# Changes to an antibody Fv against an OmpR/PhoB-type domain

An aspartate near the N terminus marks this site on an OmpR/PhoB-type domain-containing protein from Alphaproteobacteria, placing a negative charge just beyond a strand and a hydrophobic patch. The binder is an antibody Fv. All structures and outcomes described here come from computation, and none has been measured in the laboratory.

Target sequence: MILDPDRHLCKWKEQVVKLTVTEFLMIKALILRPGHVKSRDQLMDAAYGESVFLDDRTIDSHIKRLRRKFRVIDPDFDQIETLYGIGYRYGND

Starting Fv: VH: EVQLVESGGGLVQPGGSLRLSCAASGFDVRSYSIHWVRQAPGKGLEWVASIGKYAGSTSYADSVKGRFTISADTSKNTAYLQMNSLRAEDTAVYYCARESIIIILSPTRRIVSILTYWGQGTLVTVSS VL: DIQMTQSPSSLSASVGDRVTITCRASQSISYQVAWYQQKPGKAPKLLIYSISNRYSGVPSRFSGSRSGTDFTLTISSLQPEDFATYYCQQERNNIFTFGQGTKVEIK

Predicted starting complex, target first:
Amino acid sequence: MILDPDRHLCKWKEQVVKLTVTEFLMIKALILRPGHVKSRDQLMDAAYGESVFLDDRTIDSHIKRLRRKFRVIDPDFDQIETLYGIGYRYGND
Amino acid sequence: EVQLVESGGGLVQPGGSLRLSCAASGFDVRSYSIHWVRQAPGKGLEWVASIGKYAGSTSYADSVKGRFTISADTSKNTAYLQMNSLRAEDTAVYYCARESIIIILSPTRRIVSILTYWGQGTLVTVSS
Amino acid sequence: DIQMTQSPSSLSASVGDRVTITCRASQSISYQVAWYQQKPGKAPKLLIYSISNRYSGVPSRFSGSRSGTDFTLTISSLQPEDFATYYCQQERNNIFTFGQGTKVEIK
Repeated sequence: MILDPDRHLCKWKEQVVKLTVTEFLMIKALILRPGHVKSRDQLMDAAYGESVFLDDRTIDSHIKRLRRKFRVIDPDFDQIETLYGIGYRYGND
Repeated sequence: EVQLVESGGGLVQPGGSLRLSCAASGFDVRSYSIHWVRQAPGKGLEWVASIGKYAGSTSYADSVKGRFTISADTSKNTAYLQMNSLRAEDTAVYYCARESIIIILSPTRRIVSILTYWGQGTLVTVSS
Repeated sequence: DIQMTQSPSSLSASVGDRVTITCRASQSISYQVAWYQQKPGKAPKLLIYSISNRYSGVPSRFSGSRSGTDFTLTISSLQPEDFATYYCQQERNNIFTFGQGTKVEIK
């Protein structure tokens, strides 16, 4: 995976993945510490800032869209892991 | 739109001092590393100095250590290069540049620092 | 500091030629190698980062590679807009070092 924050550019297997600003900030937060769990609150803060409180379902919807967008390019994409009741992480494999 | 504008270049005698300014727009100078890179007439690029995010750590090329100081004023969104004890070999066009970070994960995380936004430069001439 | 010894210092080539520029690092270094293009009177532009990655908008005729401490920029088919000076650059411990440059001129 390649992220260029200045250009809001994400690549997977050398192909562009078109992400919204929110989706980009969430994937950036996950890959800064691969293998570390991010809670829904931590992902909300990364995507919207600490002063914004949105419904936790918003994060789950963005994760679902992230997975779908990566799977258009790579049907075997499974790097975003759910830890039920805790949050999400980017896997280390 | 990210822009950098250098100013403060001019003619100065050996041993003199000059302060260069790098006025930033389209981003907060606090949030990015700022670099100075110089180019002597007809010569190659030479990295000079950097200041990290949030007025963090500074770094200098050996050729300018102890003589040059990089700083930033966040209220003016401007970075500075204070140049003291100037020598003839300091004659150059001075560019400021903003560092960009690219994150590569394959599968080990790489943090890649690159200089993507550059000003047009300001000429410093050190001559008697 | 790590030195980047760039070769050749200049070359003449024709449109359509394959051009190869090499930088040798004075020590073993990691992935922090980039290539810049500079035209007269202009600031440098990034071409390649992390040895082999093309920056956004850079044509596919530009490529980068590594063999040990040797880093190579290749232009597979030289175009008229490619006549410029090229610089390699490395970073280690927040110290940046450029090669001395390679001027690519029309034959």

Numbering runs sequentially along each chain and follows no antibody scheme. In the starting model, which is the first baseline, target Asp6 forms a salt bridge with heavy Arg98 and a hydrogen bond with heavy Ser100. The same loop, CDR-H3, pairs its backbone with target Met1 and Leu3 and lays side chains against target Ile31, Leu32, Pro34 and Tyr90. Light Tyr55 and Ser56 meet target Arg7.

## Heavy I101L

Heavy Ile101 in CDR-H3 only grazes target Leu3, Asp4 and Pro5. Changing it to leucine is predicted to impair binding, and the baseline stays. The mutant cannot be placed reliably on the target, so its contacts are unknown. Isoleucine branches at the beta carbon and favors an extended backbone, which may help shape the loop.

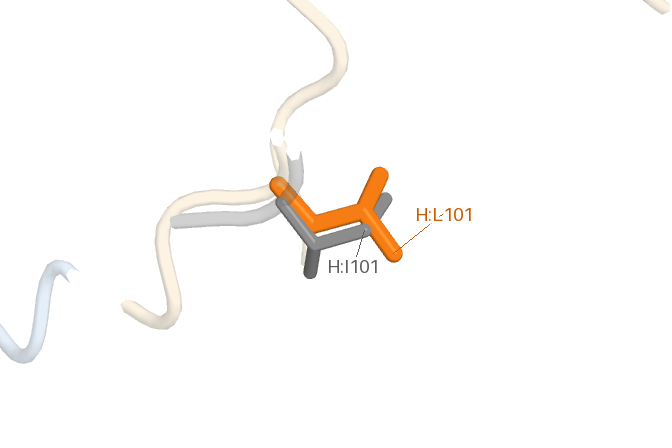
Heavy I101L, with the old side chain gray and the new one orange; target residues, blue in close-ups, are too distant to appear here. Only one of the repeated predictions is pictured each time, with dashes for its possible hydrogen bonds; some don't hold up in repeat predictions, and the text doesn't count them.

## Heavy S100L/P107R

Both changes lie in CDR-H3, where heavy Ser100 hydrogen-bonds to target Asp6 and heavy Pro107 has no lasting target contact. This mutant is a far poorer predicted binder and is dropped. No dependable bound structure emerges. Replacing a hydroxyl with hydrocarbon beside a carboxylate is a plausible cause, although this pair cannot separate the two changes.

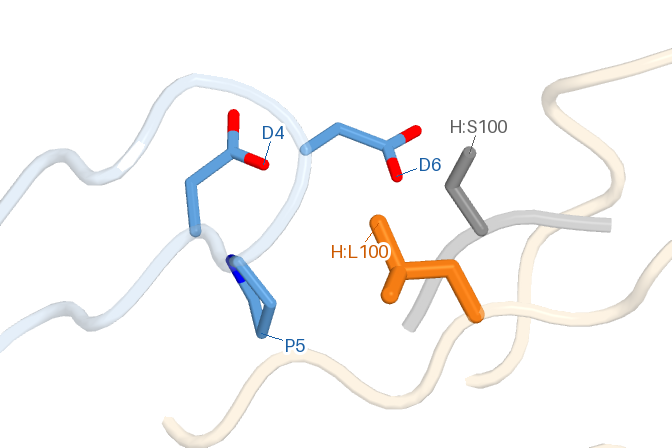
Heavy S100L with target Asp4, Pro5 and Asp6.

## Heavy I103V

Valine shortens heavy Ile103, a CDR-H3 residue that shares a backbone hydrogen bond with target Leu3 and rests against target Ile31 and Leu32. The change is predicted to impair binding severely, so isoleucine remains. The model finds no convincing placement for the mutant. Since valine keeps the beta branch and lacks just one carbon, the patch probably needs the full reach of isoleucine.

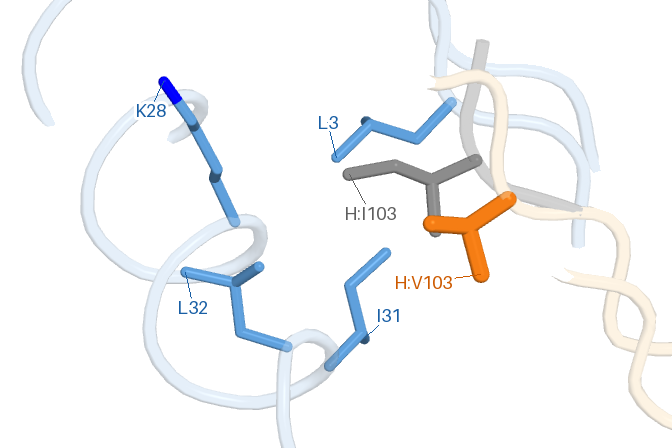
Heavy I103V with target Leu3, Lys28, Ile31 and Leu32.

## Heavy I102F/I103R

Phenylalanine replaces heavy Ile102, which lies against target Asp4, while arginine replaces heavy Ile103 over target Ile31 and Leu32. The result is a much poorer predicted binder, and neither change is kept. Its binding geometry is uncertain. A charged group would probably suit the hydrophobic patch badly, but the bulkier ring next door may also contribute.

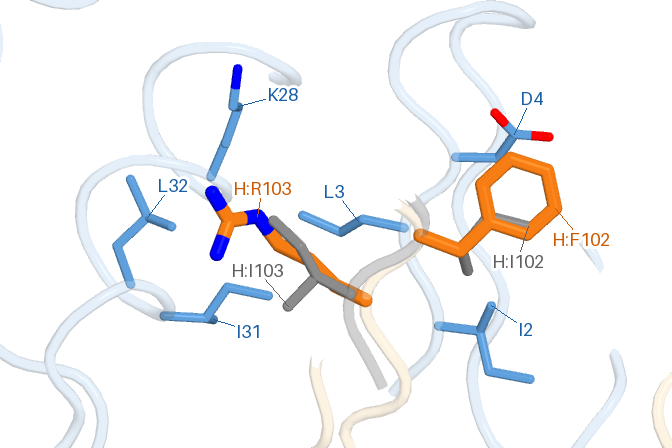
Heavy I102F/I103R laid onto the earlier design's pose, with target Ile2, Leu3, Asp4, Lys28, Ile31 and Leu32.

## Heavy P107G/light I51A

Neither heavy Pro107 in CDR-H3 nor light Ile51 in CDR-L2 touches the target consistently. Changing them to glycine and alanine is predicted to improve binding, and this mutant becomes the baseline. The new residues make no steady contact either, and heavy Tyr117 loses its packing against target Asp6, so the contacts do not explain the gain. Glycine might let the loop relax, but neither change can be credited alone.

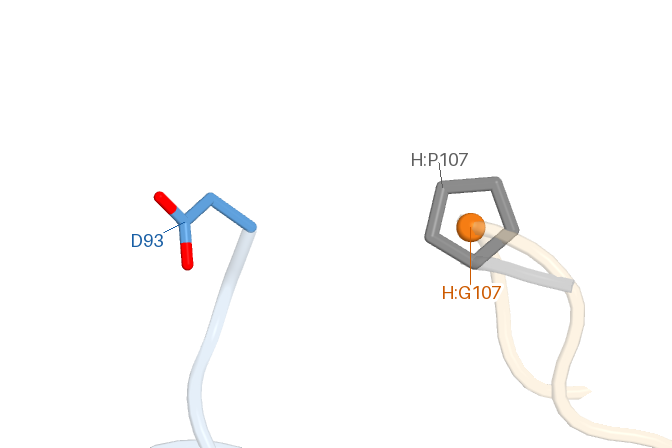
Heavy P107G with target Asp93.

## Heavy A55S

Serine adds a hydroxyl to heavy Ala55, a CDR-H2 residue with no regular partner on the target. Predicted binding is essentially unchanged, and the baseline keeps alanine. The serine finds no partner either, which suggests that this position lies outside the interface.

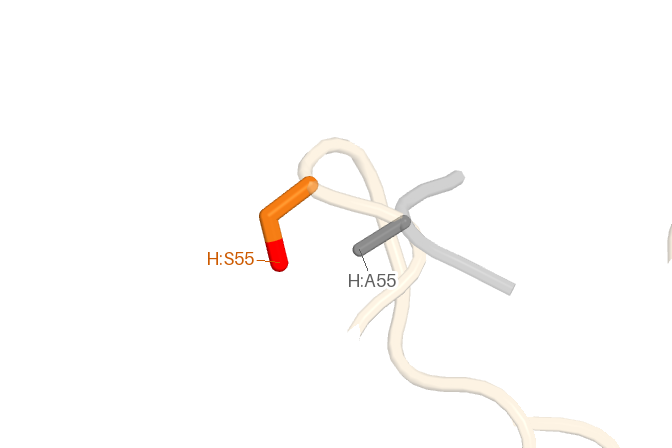
Heavy A55S, with no target residue near enough to draw.

## Heavy I114L

Heavy Ile114, late in CDR-H3, makes no sustained contact with the target. The leucine mutant is neither a better nor a poorer predicted binder and is not adopted. Leucine also stays clear of the target, while heavy Ile103 loses a contact it has in the baseline with target Lys28. That contact therefore seems to matter little.

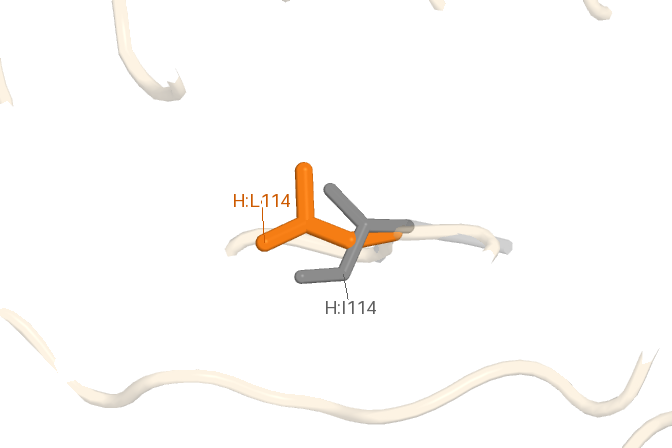
Heavy I114L, with no target residue within drawing distance.

## Heavy T108S/T116N

Two CDR-H3 threonines change together: heavy Thr108, which has no stable contact, and heavy Thr116, which brushes target Asp6. The pair is predicted to impair binding and is discarded. Heavy Ser108 remains disengaged and heavy Asn116 still only brushes the aspartate, leaving the loss unexplained by contacts. Removing beta branches may alter the loop's preferred shape.

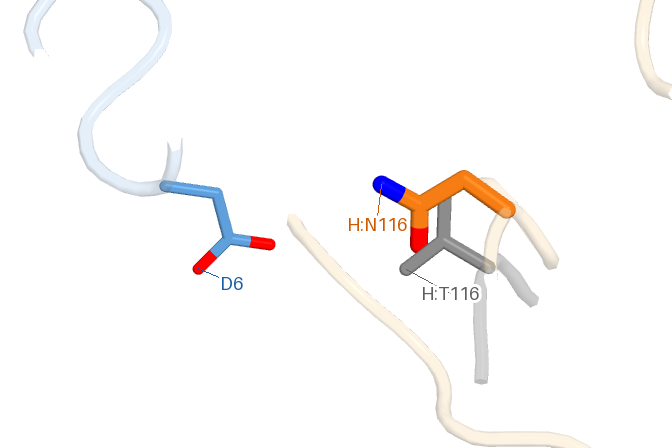
Heavy T116N with target Asp6.

## Light Y49E

Light Tyr49 is a framework residue in marginal contact with target Ile2. With glutamate here the Fv is a far poorer predicted binder, so the baseline stands. The complex cannot be modelled with confidence. One possible reason is the cost of placing a carboxylate, which needs water or a polar partner, beside a hydrophobic side chain.

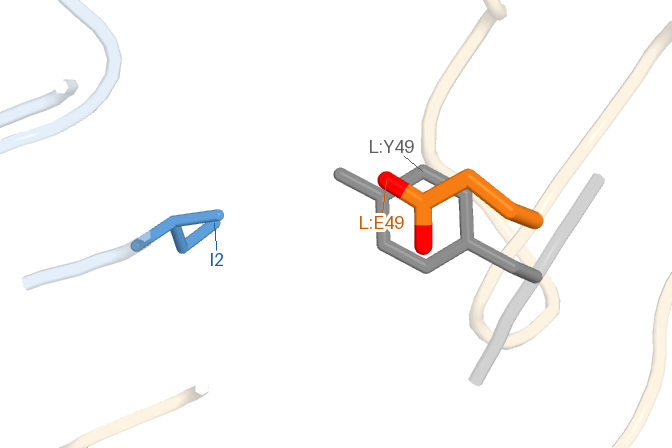
Light Y49E with target Ile2.

## Heavy Y54G/light N53Y

This mutant removes the ring of heavy Tyr54 in CDR-H2, which has no persistent contact, and puts a tyrosine in place of light Asn53 in CDR-L2, which just reaches target Ile2. Predicted binding stays level, and neither change carries forward. Light Tyr53 now packs against target Ile2, while heavy Gly54 remains apart. The added packing is apparently worth little, unless the glycine offsets it.

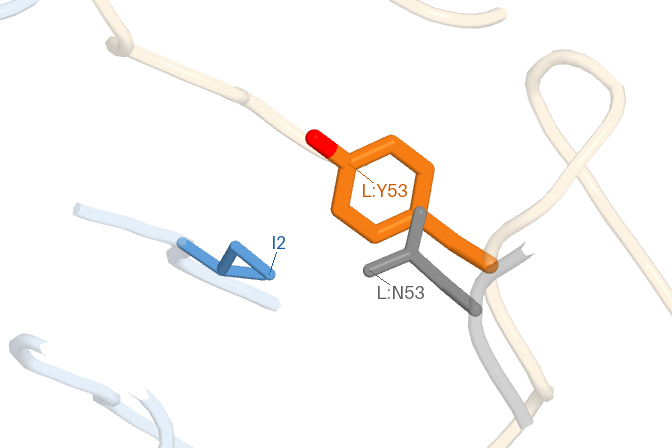
Light N53Y with target Ile2.

## Heavy R109V/light Y49S

Heavy Arg109 in CDR-H3 hydrogen-bonds to the backbone of target Leu32 and leans on target Leu32 and Pro34, while light Tyr49 skims target Ile2. Changing them to valine and serine leaves predicted binding about the same, and the baseline is retained.

Heavy Val109 keeps only the contact with target Pro34, and light Ser49 has no steady partner. Heavy Ile103 regains packing on target Leu32, which the current baseline lacks. Neither the arginine's hydrogen bond nor the tyrosine ring appears essential, pointing to charge as the problem in light Y49E, though opposing effects could cancel here.

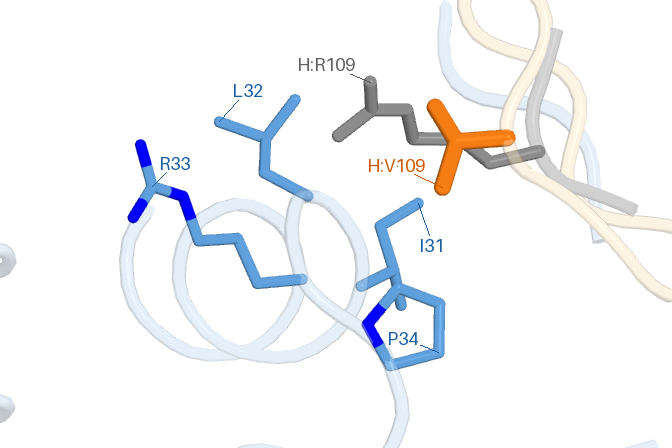
Heavy R109V with target Ile31, Leu32, Arg33 and Pro34.

## Heavy R109L

Heavy Arg109, with its hydrogen bond to target Leu32 and its packing there and on target Pro34, now changes alone to leucine. This is predicted to improve binding greatly, and the mutant becomes the baseline.

Heavy Leu109 sits against target Leu32, and heavy Ile103 again recovers its contact with that residue. Leucine probably covers this nonpolar surface without the cost of partly burying a charge. The valine mutant restores the same heavy Ile103 contact without a gain, so leucine's own reach to target Leu32 may be the difference, although the accompanying light Y49S clouds that comparison.

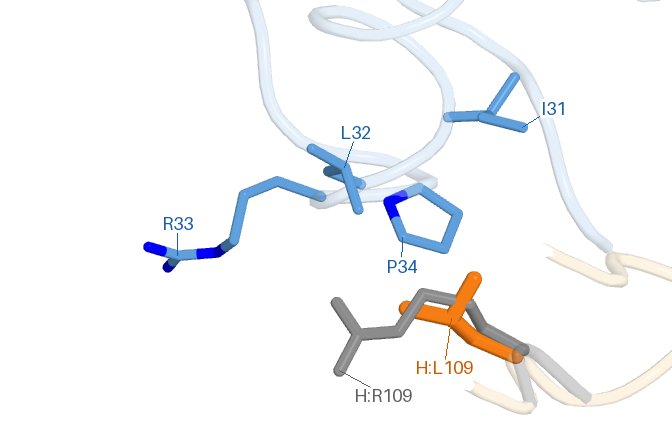
Heavy R109L with target Ile31, Leu32, Arg33 and Pro34.

## Heavy L105N/T116H

Heavy Leu105 in CDR-H3 pairs its backbone with target Met1 and nestles against target Ile31, Pro34 and Tyr90, whereas heavy Thr116 hardly reaches target Asp6. Asparagine and histidine at these positions give a poorer predicted binder, which is set aside.

Heavy Asn105 holds the backbone bond and the contact with target Ile31 but loses target Pro34 and Tyr90. Heavy His116 gains a hydrogen bond to target Arg7. Lost hydrophobic packing may outweigh that bond, but both mutants that replace heavy Thr116 fare worse, so the cause remains open.

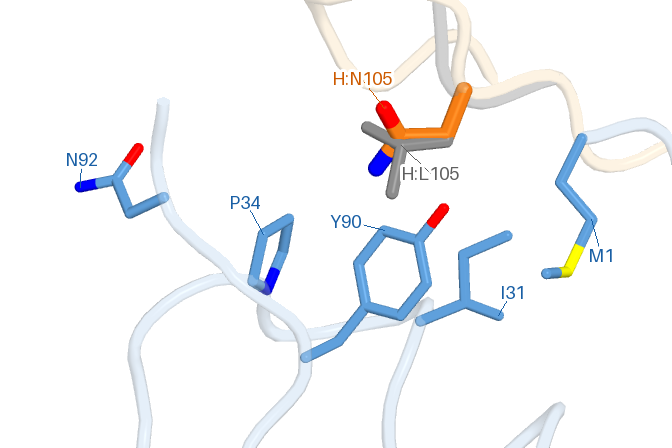
Heavy L105N with target Met1, Ile31, Pro34, Tyr90 and Asn92.

## Heavy I104F

Heavy Ile104 lies against target Ile2, between the two CDR-H3 residues that pair with the target strand. Phenylalanine here is predicted to impair binding and is not kept. The ring still touches target Ile2, and heavy Ile103 adds packing on target Leu3, so no lost contact accounts for the result. A compact, beta-branched residue may better suit this strand-like segment.

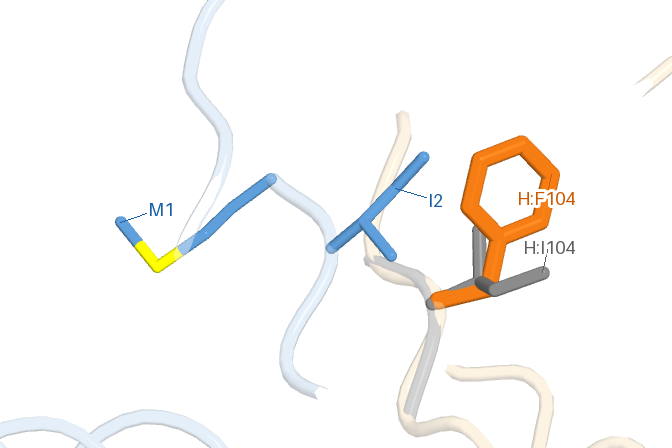
Heavy I104F with target Met1 and Ile2.

## Light Y55D

Aspartate replaces light Tyr55, the CDR-L2 ring resting on target Arg7. The mutant is a comparable predicted binder, and tyrosine stays. Light Asp55 forms a salt bridge with target Arg7 but also comes close to the negative charge of target Asp4. That repulsion and the loss of ring packing plausibly cancel the new attraction.

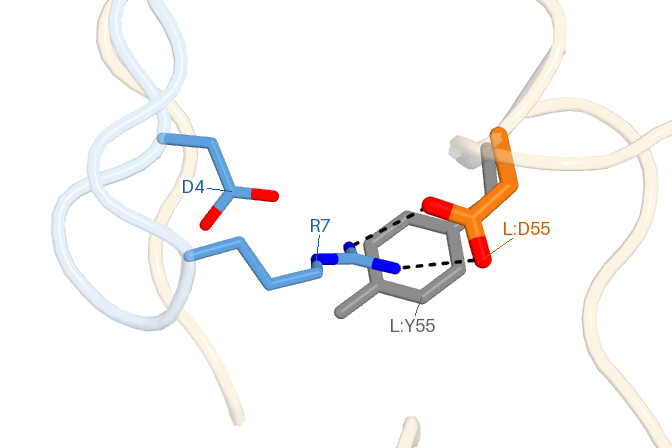
Light Y55D with target Asp4 and Arg7.

## Heavy L105M

Heavy Leu105, bonded to the backbone of target Met1 and touching target Ile31, Pro34 and Tyr90, changes to methionine. Predicted binding holds steady, so the baseline retains leucine. Heavy Met105 preserves the backbone bond and the packing on target Pro34 and Tyr90 while giving up target Ile31. Asparagine shows the opposite packing pattern, hinting that nonpolar cover of the two rings matters more.

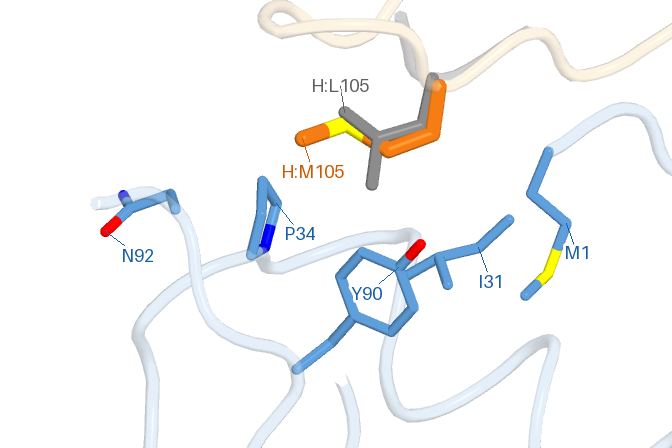
Heavy L105M with target Met1, Ile31, Pro34, Tyr90 and Asn92.

## Heavy S100L

Heavy Ser100, a hydrogen-bond partner of target Asp6, changes to leucine on its own. The change is predicted to impair binding sharply, and serine is retained. Heavy Leu100 presses against target Asp4 and Asp6, heavy Tyr32 picks up a hydrogen bond to the latter, and light Tyr55 loses its contact with target Arg7. Leucine probably crowds two carboxylates that it cannot hydrogen-bond to. This could suffice to explain heavy S100L/P107R, though that mutant has a different baseline.

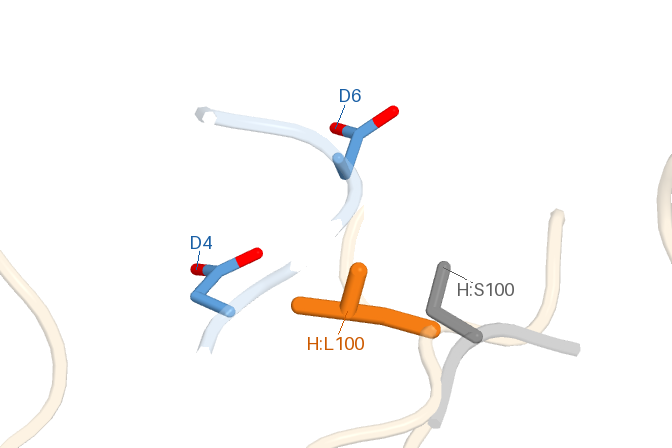
Heavy S100L with target Asp4 and Asp6.

## The design with heavy P107G/heavy R109L/light I51A

The best design overall carries these three changes. It is a far better predicted binder than the starting Fv, and its interface is modelled with confidence.

Final Fv: VH: EVQLVESGGGLVQPGGSLRLSCAASGFDVRSYSIHWVRQAPGKGLEWVASIGKYAGSTSYADSVKGRFTISADTSKNTAYLQMNSLRAEDTAVYYCARESIIIILSGTLRIVSILTYWGQGTLVTVSS VL: DIQMTQSPSSLSASVGDRVTITCRASQSISYQVAWYQQKPGKAPKLLIYSASNRYSGVPSRFSGSRSGTDFTLTISSLQPEDFATYYCQQERNNIFTFGQGTKVEIK

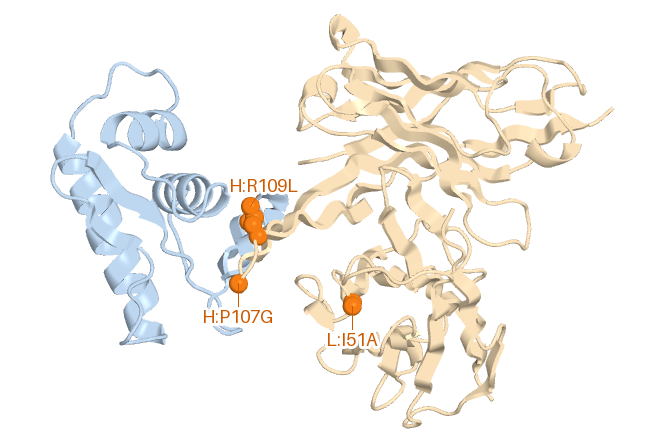
The whole final complex, with the target pale blue, the binder pale orange and the side chains that differ from the start as orange spheres.

## What the predictions favor

The predictions favor a CDR-H3 that runs along the target's first strand, with heavy Ile103 and Leu105 bonded to the backbone of target Leu3 and Met1. Its side chains do best when hydrophobic and closely fitted: isoleucine at heavy 103 against target Ile31 and Leu32, isoleucine at heavy 104 against target Ile2, leucine or methionine at heavy 105 over target Pro34 and Tyr90, and leucine at heavy 109 on target Leu32.

At the charged end, the favored design keeps heavy Arg98 and the small, polar heavy Ser100 on target Asp6, heavy Ile102 against target Asp4, and light Tyr55 and Ser56 beside target Arg7. The models argue against a bulky hydrophobe at heavy 100, leucine at heavy 101, a shorter side chain at heavy 103, phenylalanine at heavy 104 and a negative charge at light 49. A charge at heavy 103, a polar residue at heavy 105 and replacement of heavy Thr116 also look unfavorable, although each appears only alongside another change.